# Interface mutations in a minibinder against a heavy-metal-associated domain

The target is a heavy-metal-associated domain-containing protein from a Myxococcales bacterium.

Target sequence: MTTTIHEVHGMTCGGCVNTLTKALERAFPEAKVKVTLEGGRAELEGPHEPAKVAEVVEGAGFDYAGPLEA

Starting binder: SDEEEEAAREIIEEILAMAEEAIAEAKSSDLDEEEREEFLELFEVLREEAREADDREEARSLLKLFIRISRNFKEAVRRARRS

Modelled complex:
């Protein structure tokens, strides 16, 4: 079980949050995804490749700002 | 106000029209199946979020996001054609 937290820029509304959430859930179907508008964070709990998260975030239209300490 | 509601509605209608075009383009694109489905889902989610939006700031945020995803899509299509 792996938990990672990521800083994401460019999320400015609830629709942005839902868009990123769906993208992450599609890419990491075995992980639990929590995206938070305040503070611009994406948290993944469960099986996933942390390095792939940046690609998914950028592909969904947001700016990946790096991993945060869990 | 009537002016803010009108502005939001205009932005939303534009997003909806562009999303329908983007979905059709993604379905007929040269992208491989996995990448095509990724863009289809992004555009479909944006379409649904736009249908539910009711204020100008949310509509603007969604428009900005649509433009960025559309850029990513066009770049991916160009890349696929060069391969």

All structures and changes in binding described here are computed predictions, not measurements.

## Contacts along binder helices 2 and 3

If L42->I/E58->I/R68->P is tested, it should come out far behind the starting design, which is the initial template. No reliable complex is predicted. In the template, binder L42 rests on target A60 and binder E58 on target C13, while binder R68 hydrogen-bonds to the target's G61 backbone and forms a salt bridge with its D63. Proline can make neither bond and may distort helix 3, though its effect is not isolated.

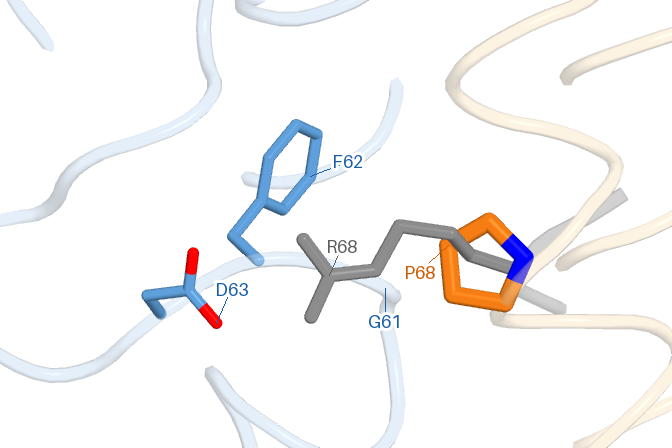
R68->P overlaid on the template's pose near target G61, F62 and D63, with the old side chain gray, the new one orange and target residues blue. Only one of the repeated predictions is pictured each time, with dashes for its possible hydrogen bonds; the text follows the consensus of the predictions, so the two can differ.

E34->H/E49->L/L62->M is a probable large impairment, with no dependable binding mode. Binder E34 only grazes target R26, but binder E49 hydrogen-bonds to target N18, and binder L62 fits against target C13 and G15. Leucine cannot supply that hydrogen bond, which may account for part of the loss.

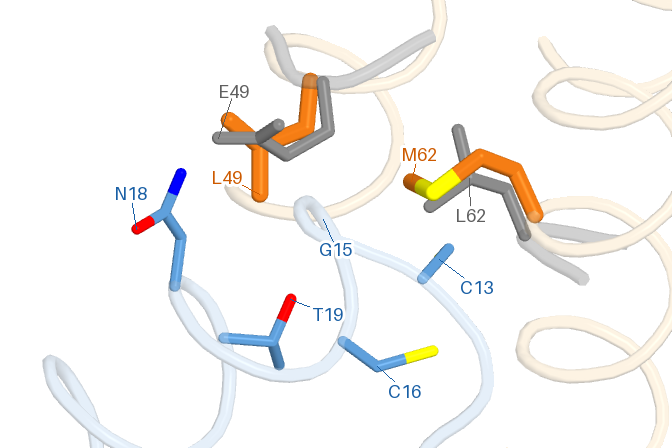
E49->L/L62->M with target C13, G15, C16, N18 and T19.

Next to the template, the E6->R variant is predicted to bind about equally well. Neither side chain at this helix 1 position makes lasting contact with the target, and the mutation is not kept.

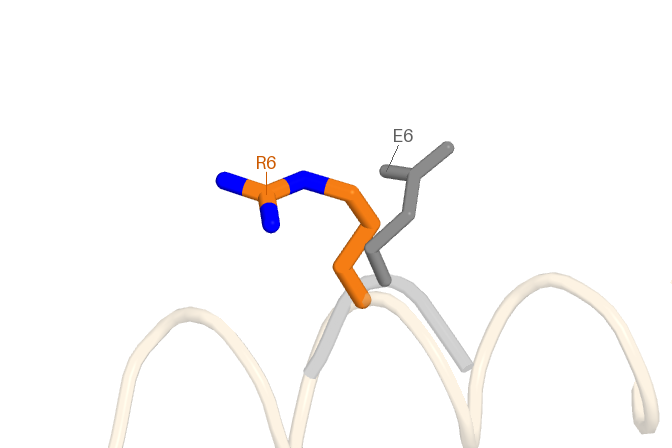
E6->R, with no target residue near enough to show.

If tested, L46->Q/E52->K should come out ahead of the template. Binder L46 hardly reaches target T19, whereas glutamine hydrogen-bonds to it. Binder position 52 has no stable contact before or after, and binder I69 loses its contact with target A60. A polar partner for the threonine is the likeliest source of the gain, although neither mutation is assessed alone. This variant becomes the template.

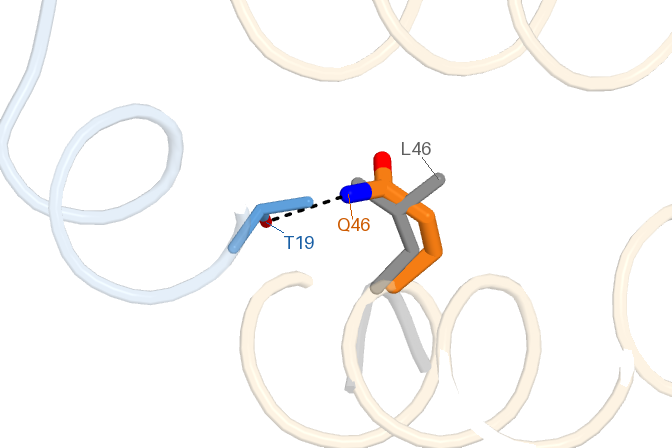
L46->Q with target T19.

## Around target A60, N18 and C13

For L42->H/V45->E/E49->Y, a large impairment is probable, and the binder cannot be placed with confidence. In the template, binder L42 covers target A60, binder V45 lies against target T19 and K22, and binder E49 bonds to target N18. Polar groups at the hydrophobic positions and a bulky ring at 49 could each disturb this face.

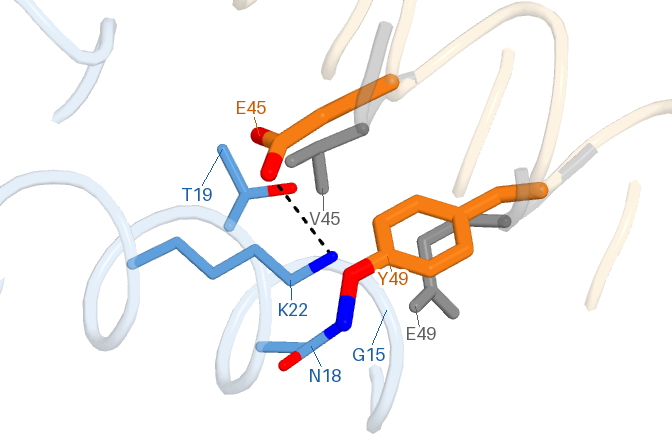
V45->E/E49->Y with target G15, N18, T19 and K22.

Compared with the template, L42->F is predicted to bind far worse. This mutation alone leaves no reliable complex. Phenylalanine is still hydrophobic, so the site at target A60 appears to select for leucine's size and shape as well.

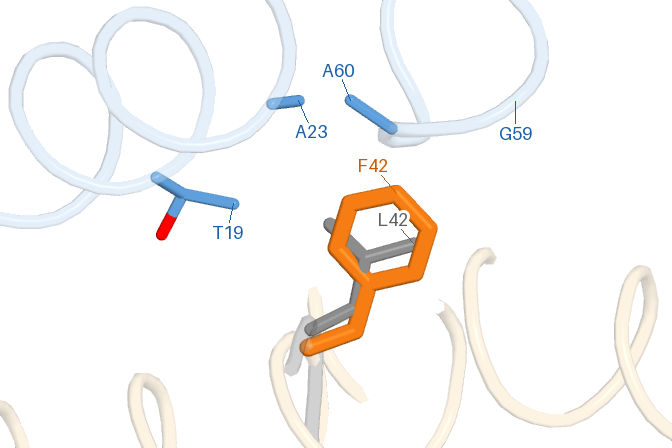
L42->F with target T19, A23, G59 and A60.

In a test, binder E58->D should come out level with the template. The shorter acid still lies against target C13, suggesting that this contact does not need glutamate's reach. The template is unchanged.

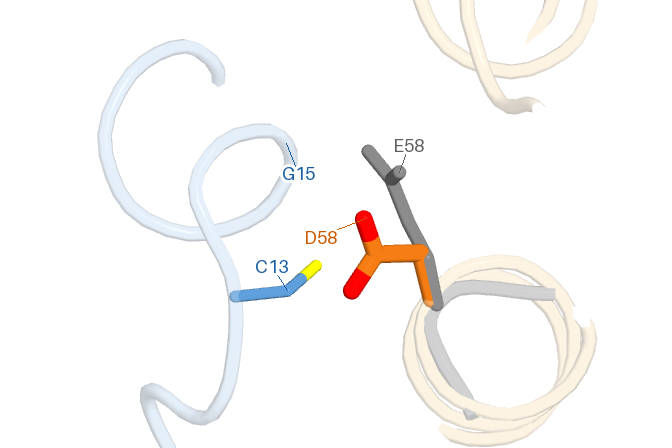
Binder E58->D with target C13 and G15.

F39->H is probably a wash. Binder F39 only brushes target G59 and histidine makes no persistent contact, so little seems to be at stake. The mutation is not adopted.

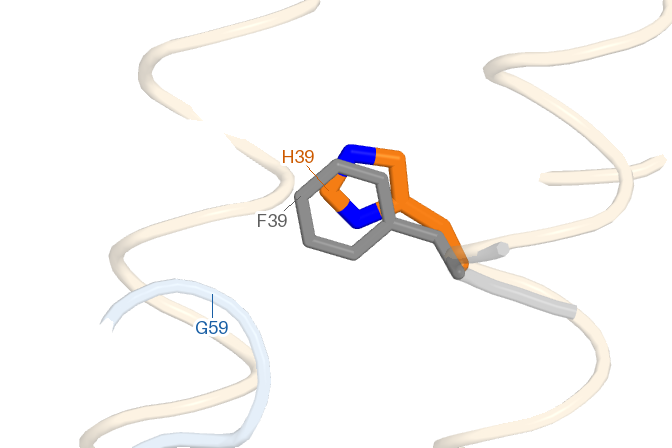
F39->H with target G59.

Next to the template, E37->W/L42->D/E49->D is expected to bind far worse, and its placement on the target is uncertain. Binder E37 is peripheral, just reaching target R26. More plausible causes are the charge introduced where binder L42 meets target A60 and the shortening of binder E49, the partner of target N18.

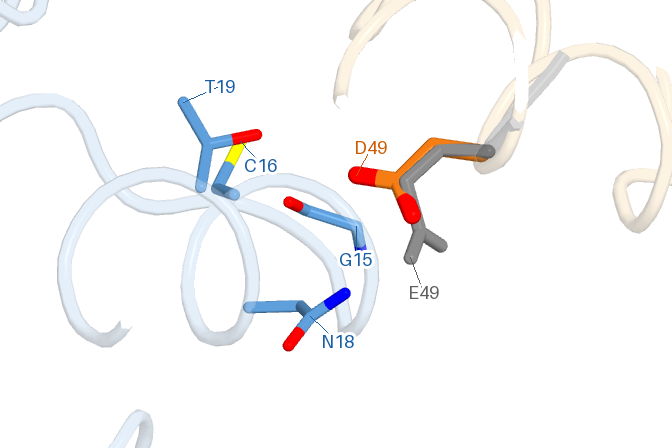
E49->D overlaid on the template's pose, with target G15, C16, N18 and T19.

If L42->N is tested, it should fall far behind the template. Leucine's packing against target A60 gives way to glancing contacts with target A23, G59 and A60. Binder I69 regains target A60, while binder N72 loses its hydrogen bond to the target G59 backbone. Together with the phenylalanine result, this suggests that position 42 needs both nonpolar character and a close fit.

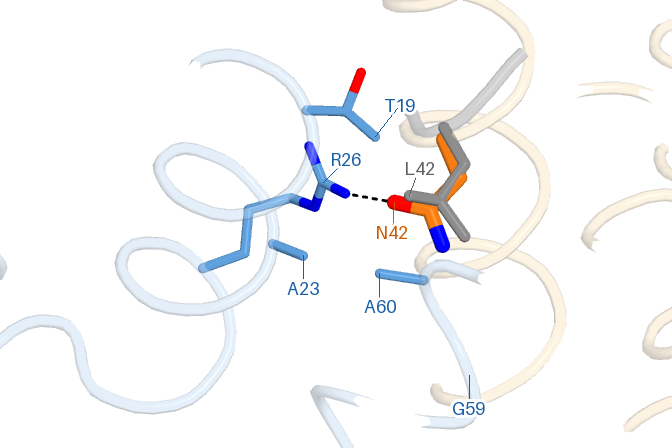
L42->N with target T19, A23, R26, G59 and A60.

E49->Q is a probable impairment. Glutamine preserves the packing against target G15 and N18 and the hydrogen bond to N18, so the contacts do not explain the result. The negative charge may matter, perhaps because target K22 is nearby.

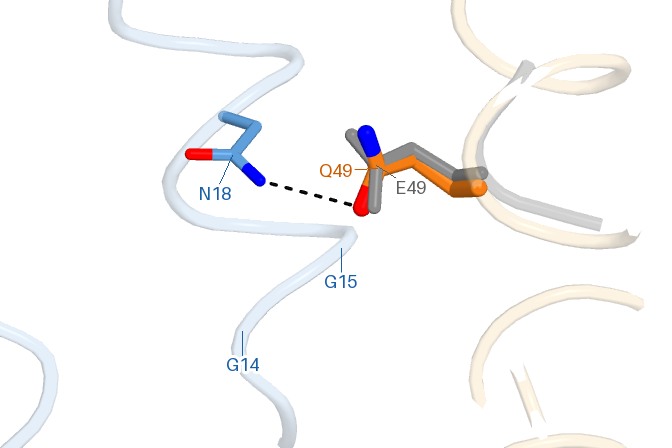
E49->Q with target G14, G15 and N18.

## Target K22, R26 and the T12 loop

Relative to the template, E41->F is predicted to bind better. Binder E41 forms a salt bridge with target R26; phenylalanine gives this up but lies against both target K22 and R26. Lysine and arginine have long hydrocarbon stems that can suit an aromatic ring. Binder E49 also gains a salt bridge with target K22, and binder S61 packs against target T12. These gains apparently outweigh binder K52 approaching the like-charged target K22 and binder N72 losing its bond to target G59. This variant becomes the template.

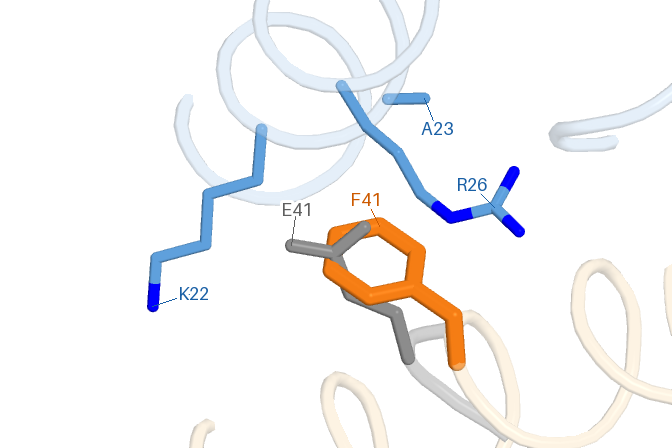
E41->F with target K22, A23 and R26.

If tested, S61->D/N72->V should trail the template. Binder D61 stays against target C13 but loses serine's hydrogen bond and packing with target T12. Binder V72 trades a hydrogen bond to the target E58 backbone for contact with target G59, and binder L65 slips off target G61. The lost hydrogen bonds may explain the decline, but neither mutation can be singled out.

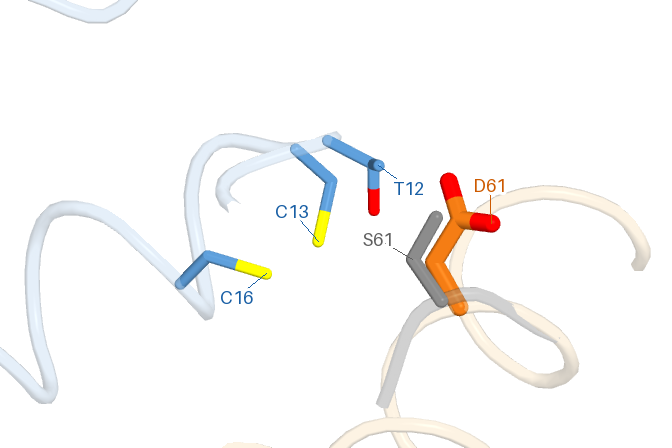
S61->D with target T12, C13 and C16.

D2->P/A8->K/E38->T is a probable improvement. Binder E38 scarcely meets target R26, whereas threonine hydrogen-bonds to it, although binder S61 loses its packing against target T12. The new bond is the most direct explanation. Binder positions 2 and 8 have no stable target contact, but they could contribute through the fold. All three mutations enter the template.

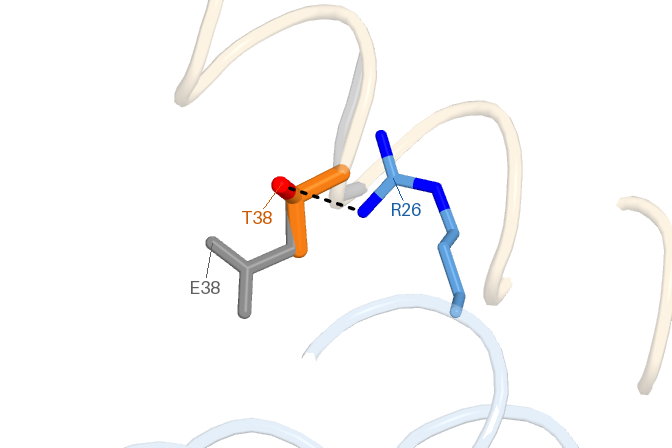
E38->T with target R26.

Next to this template, F41->D/E49->Y is predicted to bind far worse. Binder D41 restores a salt bridge with target R26 but gives up contact with target K22. Binder Y49 still touches target N18, yet loses the hydrogen bond to it, the packing against target G15 and the salt bridge with target K22. Neither pairing with target R26 nor relief of the repulsion at binder K52 seems able to compensate.

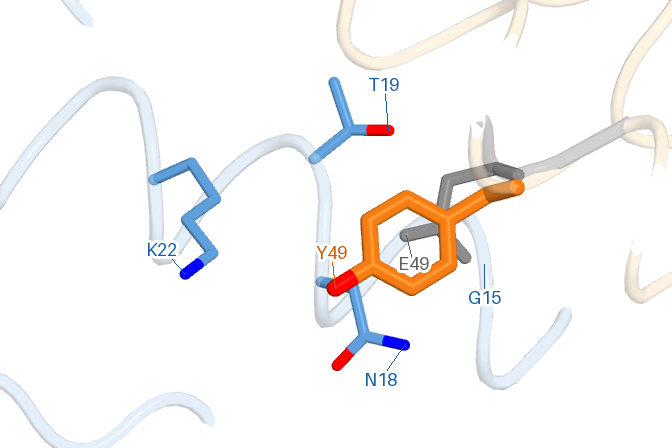
E49->Y with target G15, N18, T19 and K22.

## The target surface facing helix 3

If A7->R/N72->V is tested, it should finish level with the template. Binder position 7 stays out of the interface. Valine at 72 loses the hydrogen bond to the target E58 backbone and only skims target E58 and G59, so that bond appears dispensable here. Neither mutation is kept.

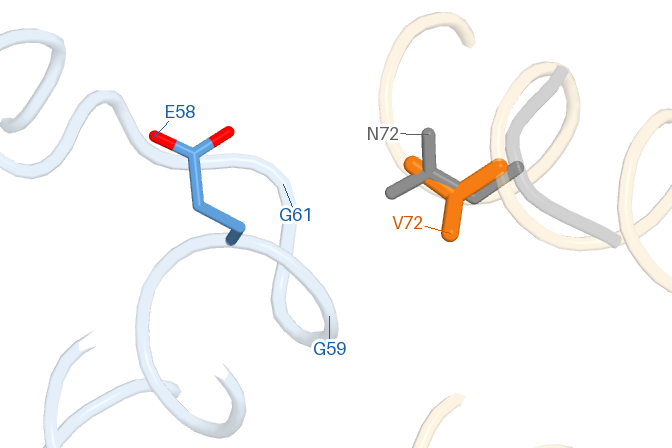
N72->V with target E58, G59 and G61.

E37->Q/L62->Y/L65->N probably impairs binding greatly. Binder position 37 remains marginal to target R26. Binder Y62 retains contact with target C13 and G15 and adds a hydrogen bond to the G15 backbone, while binder F41 gains target A23. Binder N65 bonds to the backbone of target A60 and G61 and still meets target F62, but leucine's packing against target C16, T19 and G61 is gone. New hydrogen bonds seem a poor substitute for that nonpolar cover, though tyrosine's bulk may also contribute.

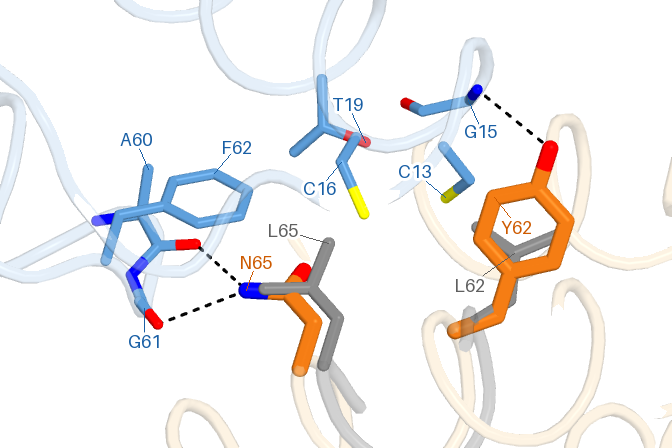
L62->Y/L65->N with target C13, G15, C16, T19, A60, G61 and F62.

Against the template, V45->A/I69->Y is expected to bind far worse. Alanine loses valine's packing against target T19 and K22, keeping only a faint touch on the latter. Binder Y69 settles on target G59 and A60, and binder L42 gains target A23, but the hydrogen bonds from binder T38 to target R26 and binder Q46 to target T19 disappear. Removing bulk from one helix while adding it to another may shift how the binder sits.

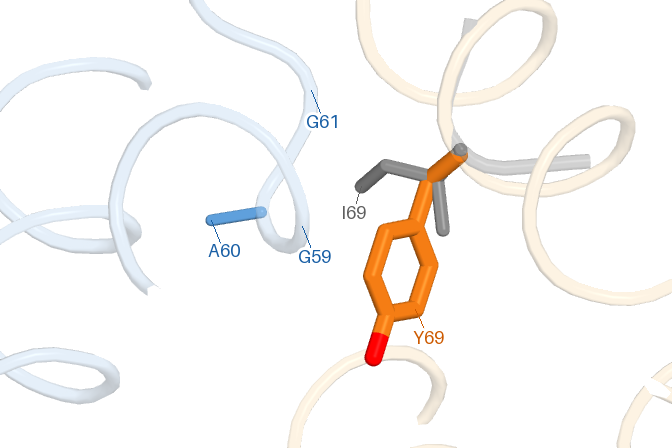
I69->Y with target G59, A60 and G61.

If tested, D30->I/S61->D should come out level with the template. Binder position 30 lies in a loop with no lasting target contact. Here binder D61 keeps both the hydrogen bond to target T12 and the contact with target C13, so aspartate does not necessarily break that bond. The earlier decline with S61->D/N72->V may therefore reflect the combination or the older template. Neither mutation is carried forward.

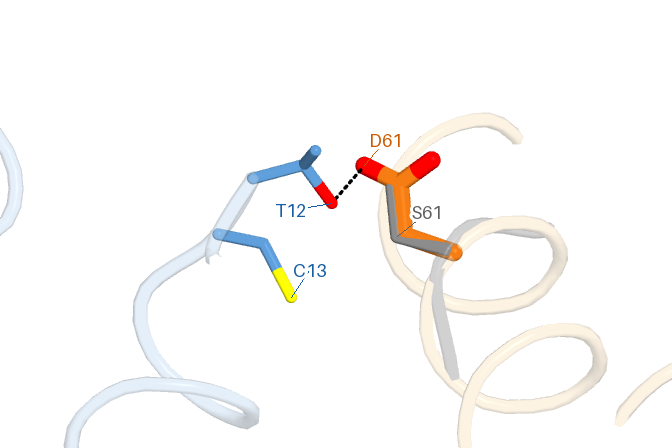
S61->D with target T12 and C13.

## The complete interface

The best design carries D2->P/A8->K/E38->T/E41->F/L46->Q/E52->K. It is predicted to bind far better than the starting design, and its interface is modelled with confidence.

Final binder: SPEEEEAKREIIEEILAMAEEAIAEAKSSDLDEEERETFLFLFEVQREEARKADDREEARSLLKLFIRISRNFKEAVRRARRS

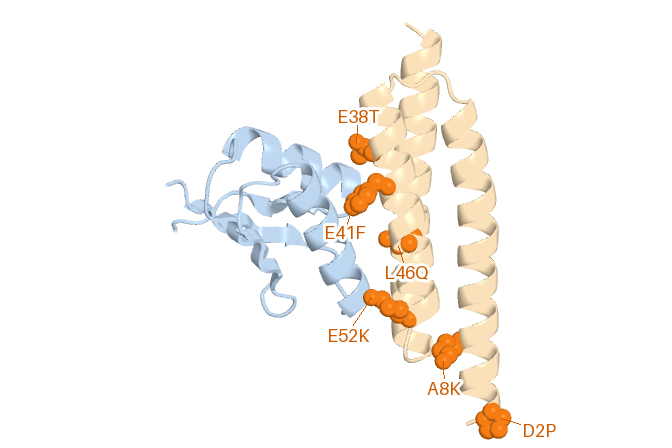
The final complex, with the target pale blue, the binder pale orange and side chains that differ from the start as orange spheres.

The predictions favor a closely fitted aliphatic center: binder L42 on target A60, binder V45 on target T19 and K22, binder L62 on target C13 and G15, and binder L65 across target C16, T19, G61 and F62. Binder I69 also meets target A60 in the final model. The case for leucine is firmest at 42, where single mutations isolate its role; the other positions change only in combinations.

Around this center, the favored binder has an aromatic ring at 41 against target K22 and R26, and glutamate at 49 engaging target N18 and K22. Neutral hydrogen-bonding residues accompany the other gains, with binder T38 reaching target R26 and binder Q46 reaching target T19. Binder E48 and R68 form salt bridges with target K22 and D63, respectively, though their individual value is untested. Binder positions 39 and 58 tolerate the substitutions tried, as do 61 and 72 when changed apart from each other.

The predictions argue against polar or aromatic residues at binder position 42 and against replacing glutamate at 49. With less certainty, they also disfavor proline within helix 3, a small or charged residue at 45, a polar one at 65 and a bulky ring at 69. In these variants, an added salt bridge or hydrogen bond is not expected to pay off when it comes with the loss of well-fitted packing.